# Editing a nanobody against a 2OG-Fe(II) oxygenase

The target is a 2OG-Fe(II) oxygenase from an Alphaproteobacteria bacterium.

Target sequence: MSELPGPPIPTFVVWENAFTPDELDKLIAFGDGLAADTATLKSADSDGAIRLDIRVTQTAWMPPSEQSKWIYDRVQRVARNLNDKSYEFDLRGFSENFQYTIYHGTEGGHYDWHVDHGPLKQQRKFSISVQLSDASDYEGCDLEFHAGNKIETAPRTRGAVIAFPSYVLHRVTPCTRGTRKALVAWTTGPKLR

Starting nanobody: QVQLQESGGGLVQAGDSLRLSCAASGRTSSLNSMGWFRQAPGKEREFVAGILLSGDWTHYADFVKGRFTISRDNVKNTVYLQMNSLKPEDTAVYYCAAAEVFLLKFKEEEFDYWGQGTQVTVSS

Predicted starting complex, target first:
């Protein structure tokens, strides 16, 4: 009797050569020009549980446009390739604007343990994070995944595209110095018929 | 779910202008792309123009670029096709279509919802 099925399903997958350095510079320059807001998410519990500050980030909408179309095309192609070699979800494209995110060490930027798929975001299937900052530009701010009994950490390599199922528990650890910039996207799954 | 209703078609003379409207109703918050297709008698349905409902991206077929303009009114959940300098070869049924995802090339098979169409007839 076969003892185990094929290789274990990975917690996340990575593509490291999706962008040239010049393309990353152009992406950052475009993202820095977007109207930014502070995203703060706090947990609340009607049973009197202590409210915690779950997220402190600076975010900006990046809608599809003549200027961002190449970003949407590239991320979609990379996400499809990563998916085809791993989870094989039925991906339908993007139905949410990309988020340009910035974690500042001056404010302890972070996003505590969460999943991207939820009651209000049931369409999300595949979560994507594009590492924009050079690893030497910041400290802390690691993208970590809860993989059963251990924590797995994504690479910090500039230009790495990290993708994972939207139901995977993950966090961005507190930024202790400098600034981490990333582009975040979520694919949409199949429609019910 | 989502219903699309075209209006504004009719009979005009070559050189005239028409403005088509497509009103979306139902679960319209799920829509991110809309577009116009047309089908002349005996021909396959072909892409005319497309627009994203957020951002500022539009796309036009080569044969209508410069004469037609697609626009939107997100408050009314309506997309318009302004057709200027009409020619007899523009005679067709014009269909509105919509999709839940952002479309870049506006391929016919990527659209989720279709209207019933509105007739545009351009006489010499």
């Amino acid at each position: 009797m076969s003892e185990l099925p094929g290789p274990p399903i990975p917690t996340f997958v990575v593509w490291e050569n999706a962008f040239t350095p010049d393309e990353l510079d152009k992406l950052i320059a475009f993202g820095d020009g977007l109207a930014a807001d502070t995203a703060t998410l706090k947990s609340a519990d009607s049973d009197g549980a202590i409210r915690l500050d779950i997220r402190v980030t600076q975010t900006a909408w990046m809608p599809p446009s003549e200027q961002s179309k190449w970003i949407y095309d590239r991320v979609q192609r990379v996400a499809r390739n990563l998916n085809d070699k791993s989870y094989e979800f039925d991906l339908r494209g993007f139905s949410e604007n990309f988020q340009y995110t910035i974690y500042h060490g001056t404010e302890g930027g972070h996003y505590d343990w969460h999943v991207d798929h939820g009651p209000l975001k049931q369409q999300r299937k595949f979560s994507i994070s594009v590492q924009l900052s050079d690893a030497s530009d910041y400290e802390g701010c690691d993208l970590e995944f809860h993989a059963g009994n251990k924590i797995e950490t994504a690479p910090r390599t500039r230009g790495a595209v990290i993708a994972f199922p939207s139901y995977v528990l993950h966090r961005v650890t507190p930024c202790t110095r400098g600034t981490r910039k990333a582009l975040v996207a979520w694919t949409t799954g199949p429609k019910l018929r | 779910q989502v219903q699309l209703q075209e209006s504004g078609g009719g009979l005009v003379q070559a050189g005239d202008s028409l403005r088509l409207s497509c009103a979306a109703s139902g679960r319209t918050s799920s829509l991110n792309s809309m577009g116009w297709f047309r089908q002349a008698p005996g021909k396959e349905r072909e892409f005319v123009a497309g627009i994203l409902l957020s951002g500022d991206w539009t796309h036009y077929a080569d044969f209508v670029k410069g004469r037609f303009t697609i626009s939107r009114d997100n408050v009314k959940n309506t997309v318009y096709l302004q057709m200027n300098s009409l020619k007899p070869e523009d005679t067709a049924v014009y269909y509105c279509a919509a999709a839940e995802v952002f479309l870049l090339k506006f391929k016919e098979e990527e659209f989720d919802y279709w209207g019933q169409g509105t007739q545009v007839t351009v006489s010499s």

Numbering runs sequentially along each chain, without an antibody scheme. All structures and outcomes here come from computational prediction, not measurement.

The nanobody's CDR2 (L52, D56, W57) lies against the target's P64–E66 loop and helix residue K69. From CDR3, V101 and F102 cover the target's R92–N97 stretch, while L104 reaches K69 and E100 meets K191. N32 in CDR1 hydrogen-bonds to the backbone of target S95. This design is the first lead.

## Round 1: L52F

Binder L52 rests against target P64. As for L52F, the binder is predicted to end up binding about as well as before. Phenylalanine still meets P64, and small contact gains and losses in CDR3 may offset each other. The current lead stays.

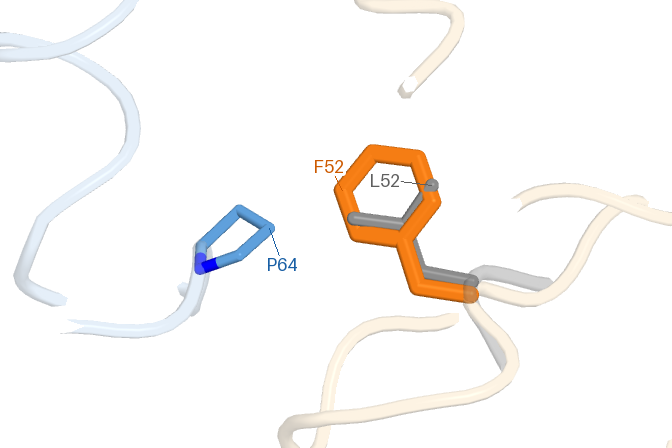
L52F beside target P64, with the old side chain gray, the new one orange and target residues blue. The close-ups each come from a single predicted structure, whose polar contacts are dashed; the discussion ignores those that don't recur across predictions.

## Round 2: V101G

Binder V101 lies over target R92, G93 and F94. When you put V101G into the binder, predicted affinity falls sharply. No reliable binding arrangement emerges, so any explanation is tentative: glycine may loosen CDR3 with nothing here to compensate. The edit is dropped.

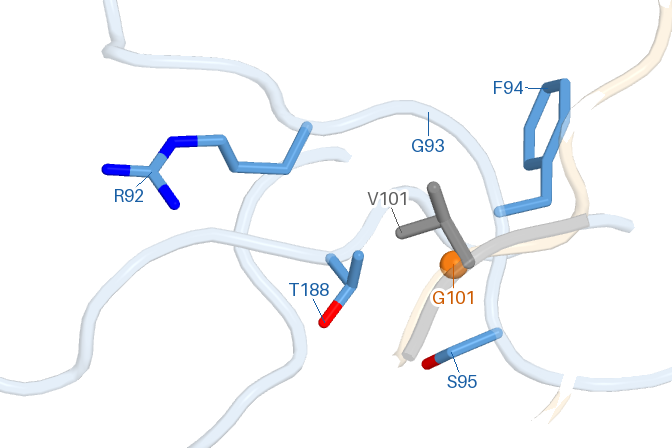
V101G with target R92, G93, F94, S95 and T188.

## Round 3: L104F

Binder L104 touches only target K69. The L104F variant is a keeper, predicted to bind better, and becomes the current lead. The ring also reaches P64 and Y72, probably covering more of this largely nonpolar patch.

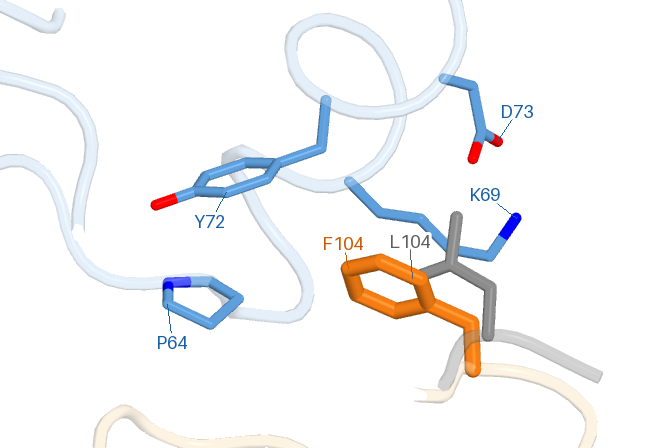
L104F with target P64, K69, Y72 and D73.

## Round 4: F102I

Binder F102 touches target P64, Y72 and F94 through N97, and shares a backbone hydrogen bond with F94. Once F102I is made, the modelled interaction is strengthened, and the edit carries forward.

Isoleucine keeps that bond and the P64 and F94 contacts, while binder S54 gains a hydrogen bond to target N97. The smaller side chain may let CDR2 settle closer.

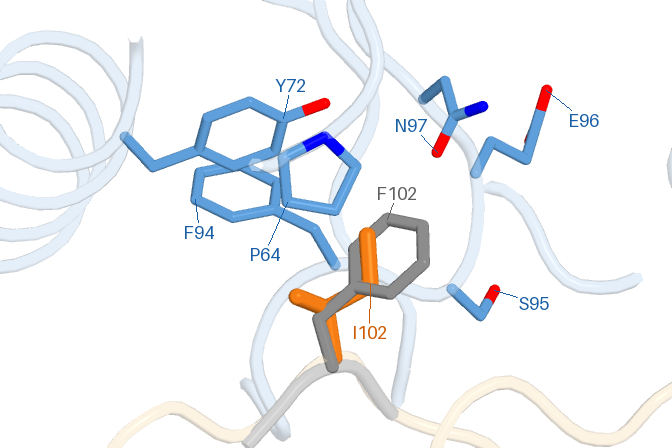
F102I with target P64, Y72, F94, S95, E96 and N97.

## Round 5: N32S and W57N

Binder N32 hydrogen-bonds to target S95, and W57 leans on target E66 and K69. With N32S and W57N, the binder is expected to bind far worse, so both are dropped.

S32 makes no lasting contact and N57 keeps only K69. The nanobody repositions, breaking the backbone bond between its D56 and target P64. Either edit could be responsible.

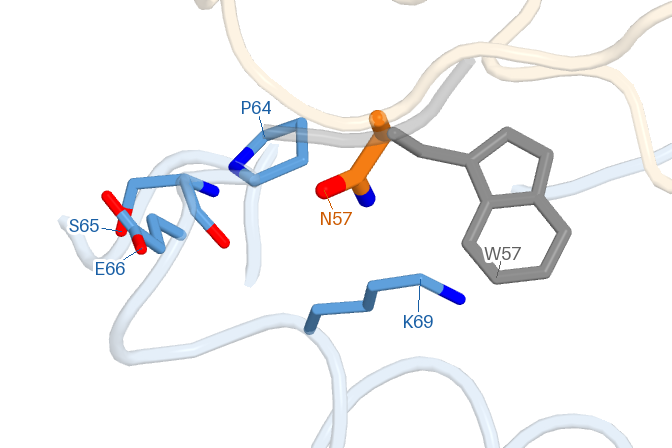
W57N with target P64, S65, E66 and K69, the old binder overlaid on the new pose.

## Round 6: L52F

Binder L52 still contacts target P64, now alongside I102 and F104. When you put L52F into this lead, predicted affinity falls steeply. F52 touches P64, but binder D56 loses its backbone bond there. The ring, tolerated in round 1, may crowd these new surroundings. The current lead stands.

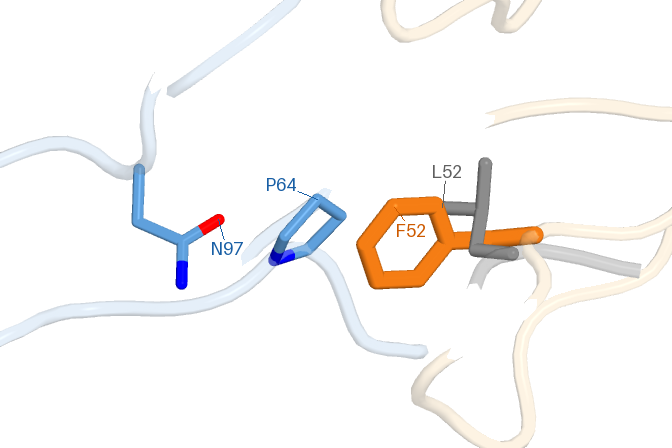
L52F with target P64 and N97.

## Round 7: F104I

Binder F104 meets target P64, K69 and Y72. The F104I variant is dropped, with far weaker predicted binding. Isoleucine touches the same residues, though binder S54 loses its bond to target N97. The contacts explain little, but a flat ring may fit better than a branched chain.

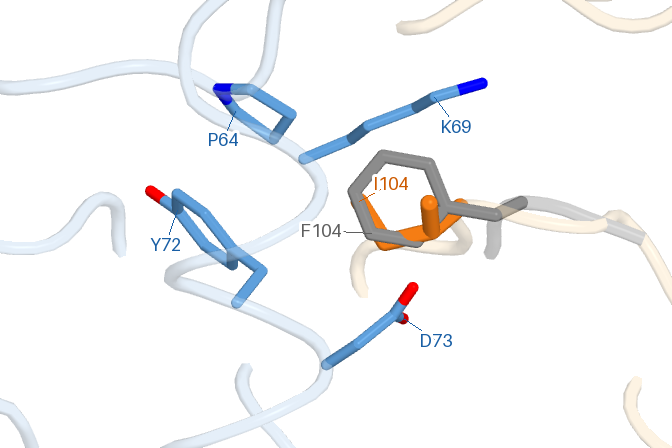
F104I with target P64, K69, Y72 and D73.

## Round 8: W57F

Binder W57 lies against target E66 and K69. Once W57F is made, the modelled interaction is about the same as in the current lead, which stays. Phenylalanine keeps both contacts and adds S65, suggesting that a smaller aromatic suffices in this arrangement.

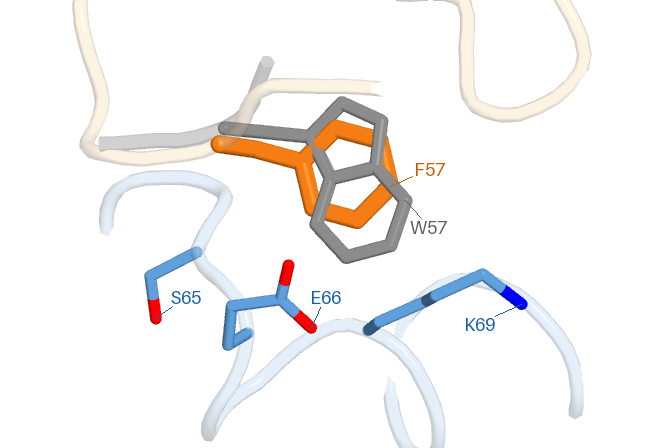
W57F with target S65, E66 and K69.

## Round 9: L52F and V101G

Binder L52 touches target P64, and V101 touches target R92 and F94. With L52F and V101G together, the binder is predicted to end up binding better, and this becomes the current lead.

F52 stays on P64, while G101 only grazes F94 and S95. The nanobody reseats: W57 gains a backbone bond to P64, F104 leaves P64, and N32 lets go of S95. Glycine's flexibility may permit a fit that accommodates the ring. L52F alone hurt this same lead, and V101G hurt the starting design, so the edits appear to depend on each other.

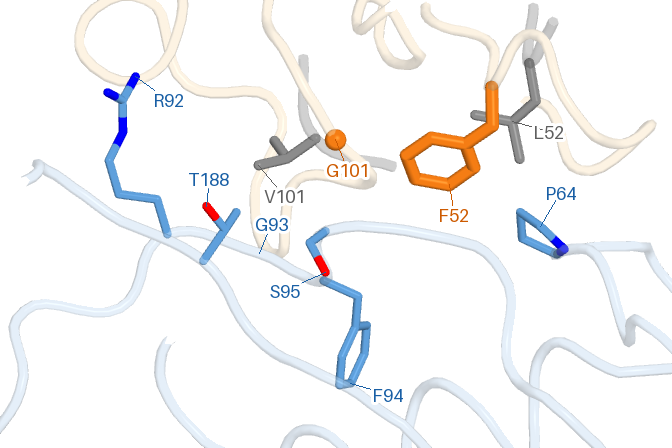
V101G and L52F with target P64, R92, G93, F94, S95 and T188.

## Round 10: S54R

Binder S54 hydrogen-bonds to target N97. When you put S54R into the binder, computed affinity falls, so serine stays. R54 bonds to N97 through backbone instead, W57 loses target Y72 and D73, and binder D112 loses its salt bridge to target R92. Arginine may be too large here.

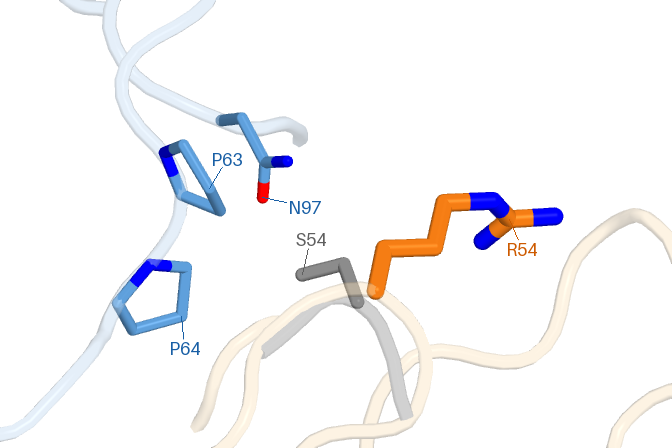
S54R with target P63, P64 and N97.

## Round 11: F104I

In the reseated lead, binder F104 lies among target Q76, R80 and L91 through F94, with a backbone bond to R92. The F104I variant is predicted to bind worse and is dropped.

Isoleucine sits against P64 and Y72 instead. The nanobody moves, and CDR2 loses the S54 bond to N97 and the D56 bond to P64. The ring probably anchors CDR3 between helix and strand.

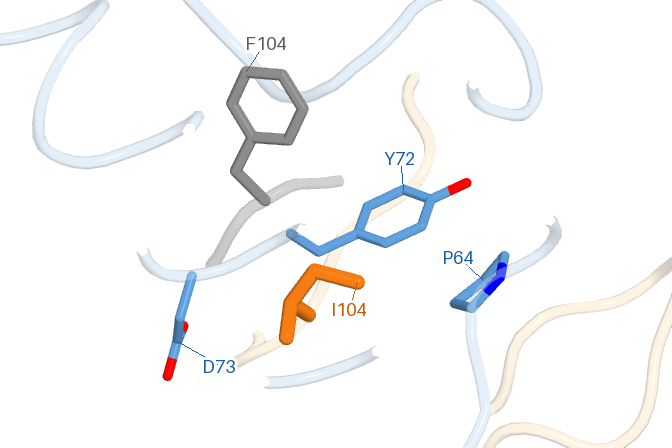
F104I with target P64, Y72 and D73, the old binder overlaid on the new pose.

## Round 12: W57F and E109D

Binder W57 now spans target P64, S65, K69, Y72 and D73, while E109 just brushes target R92. Once W57F and E109D are made, the modelled interaction is undermined, and neither is kept.

F57 retreats to S65, E66 and K69, losing the backbone bond to P64. D109 gains a backbone bond to R92, but binder E110 loses its salt bridge there. Tryptophan's size may matter more now than in round 8, though the edits cannot be separated.

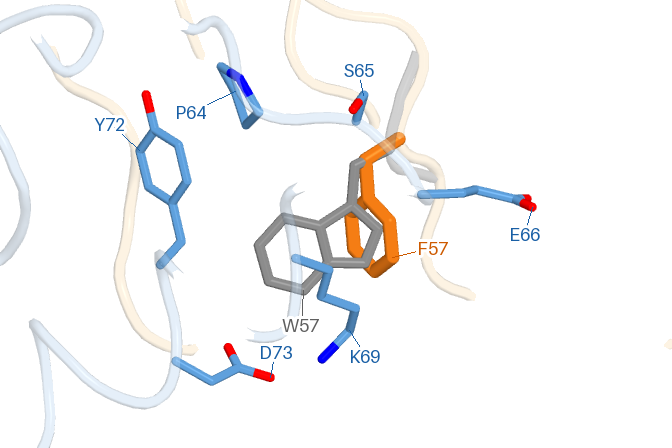
W57F with target P64, S65, E66, K69, Y72 and D73.

## Round 13: K105N

Binder K105 sits near target R80, placing positive charges together. As for K105N, the binder is expected to end up binding worse, so lysine stays. Asparagine removes the like-charge pairing but hardly reaches Q76 and R80, and binder W57 loses P64 and Y72. That distant loss may outweigh any relief.

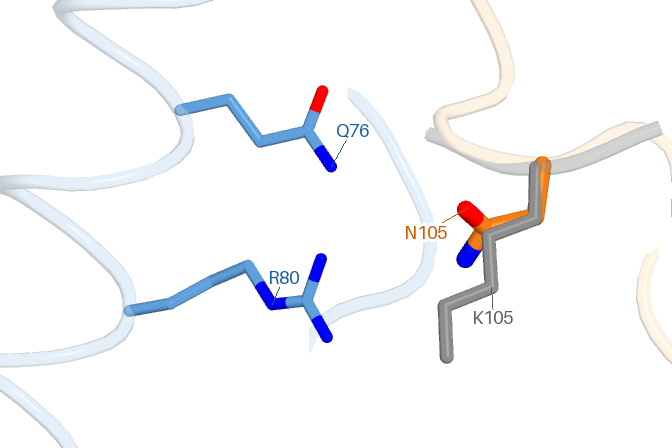
K105N with target Q76 and R80.

## Round 14: S54H

Binder S54 supplies the hydrogen bond to target N97. When you put S54H into the binder, predicted affinity plunges, and the edit is dropped. Like arginine, histidine bonds to N97 through backbone, and W57 loses its backbone bond to P64. Bulk here again seems to disturb CDR2.

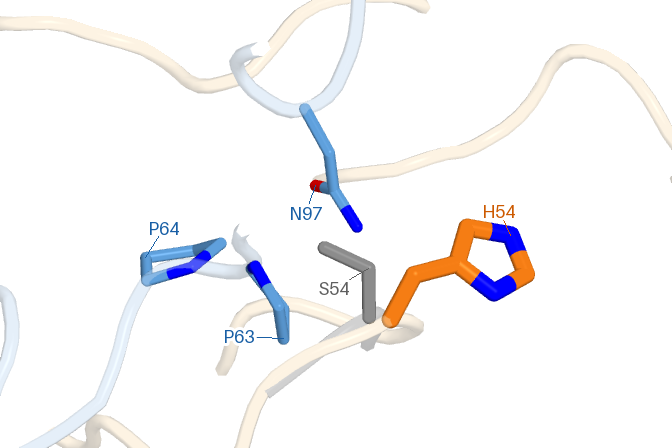
S54H with target P63, P64 and N97.

## Round 15: D56Y

Binder D56 touches target S65 and hydrogen-bonds to the backbones of P64 and E66. The D56Y variant is dropped, as its predicted binding is far worse. Tyrosine only skims P64, and neighboring W57 loses its backbone bond too. Aspartate's short carboxylate probably secures this loop in a way a bulky ring cannot.

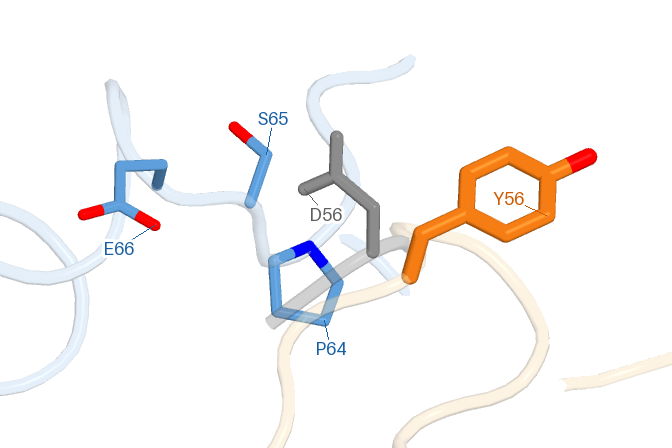
D56Y with target P64, S65 and E66.

## Round 16: F52M

Binder F52 rests on target P64. Once F52M is made, the modelled interaction is badly undermined, so phenylalanine stays. Methionine still touches P64, but W57 loses its backbone bond there, and binder D56 sits near the similarly charged target E66. In this arrangement, a rigid ring may brace CDR2 better than a flexible chain.

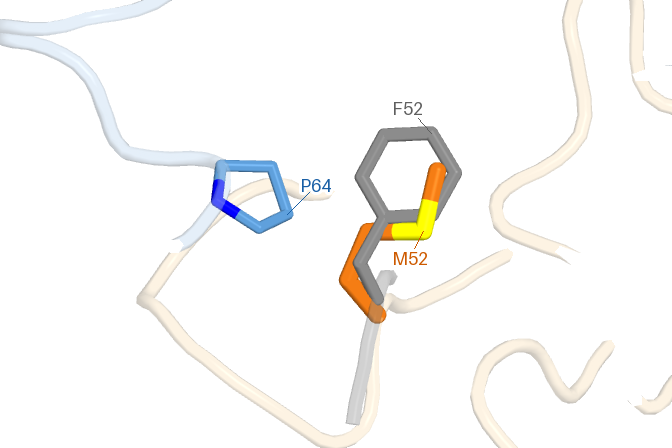
F52M with target P64.

## Round 17: K105D

Binder K105 still faces target R80. As for K105D, the binder is predicted to end up binding worse, and the current lead stays. Aspartate forms a salt bridge with R80, yet W57 loses P64 and Y72, just as with asparagine. Lysine may help maintain the overall seating, although the contacts do not show how.

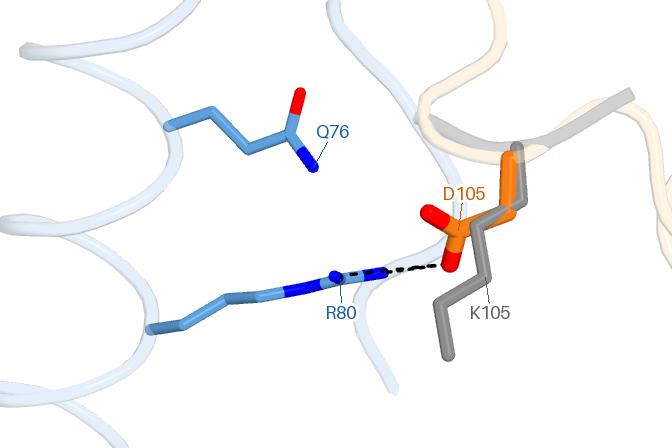
K105D with target Q76 and R80.

## What the target wants from a binder

The best design is the round 9 lead, carrying L52F, V101G, F102I and L104F. It has a confidently modelled interface and is predicted to bind far better than the start.

Final sequence: QVQLQESGGGLVQAGDSLRLSCAASGRTSSLNSMGWFRQAPGKEREFVAGIFLSGDWTHYADFVKGRFTISRDNVKNTVYLQMNSLKPEDTAVYYCAAAEGILFKFKEEEFDYWGQGTQVTVSS

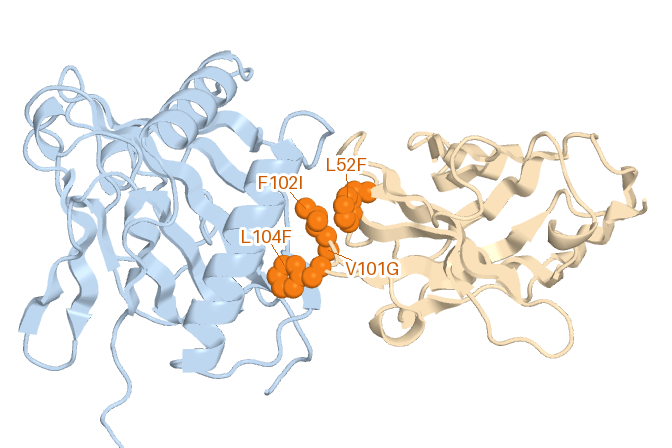
The final complex, with the target pale blue, the binder pale orange and side chains that differ from the start as orange spheres.

The predictions favor a CDR2 fastened to the target's P64 loop. Binder D56 and W57 both make backbone bonds to P64, aromatic F52 rests against it, and W57's broad ring extends to the helix at K69, Y72 and D73. Small, polar S54 bonds to target N97.

In CDR3, they favor glycine at 101 when paired with F52, a compact hydrophobic isoleucine at 102, and phenylalanine at 104. I102 and F104 make backbone bonds to target F94 and R92, respectively. Acidic E110 and D112 form salt bridges with R92, though neither was edited.

The predictions argue against bulky side chains at binder positions 54 and 56, against replacing the rings at 52 or 104 in this design, and against swapping K105 for asparagine or aspartate just to resolve its charge pairing. Judge each edit by the whole interface, because the same change can fare differently as its neighbors change.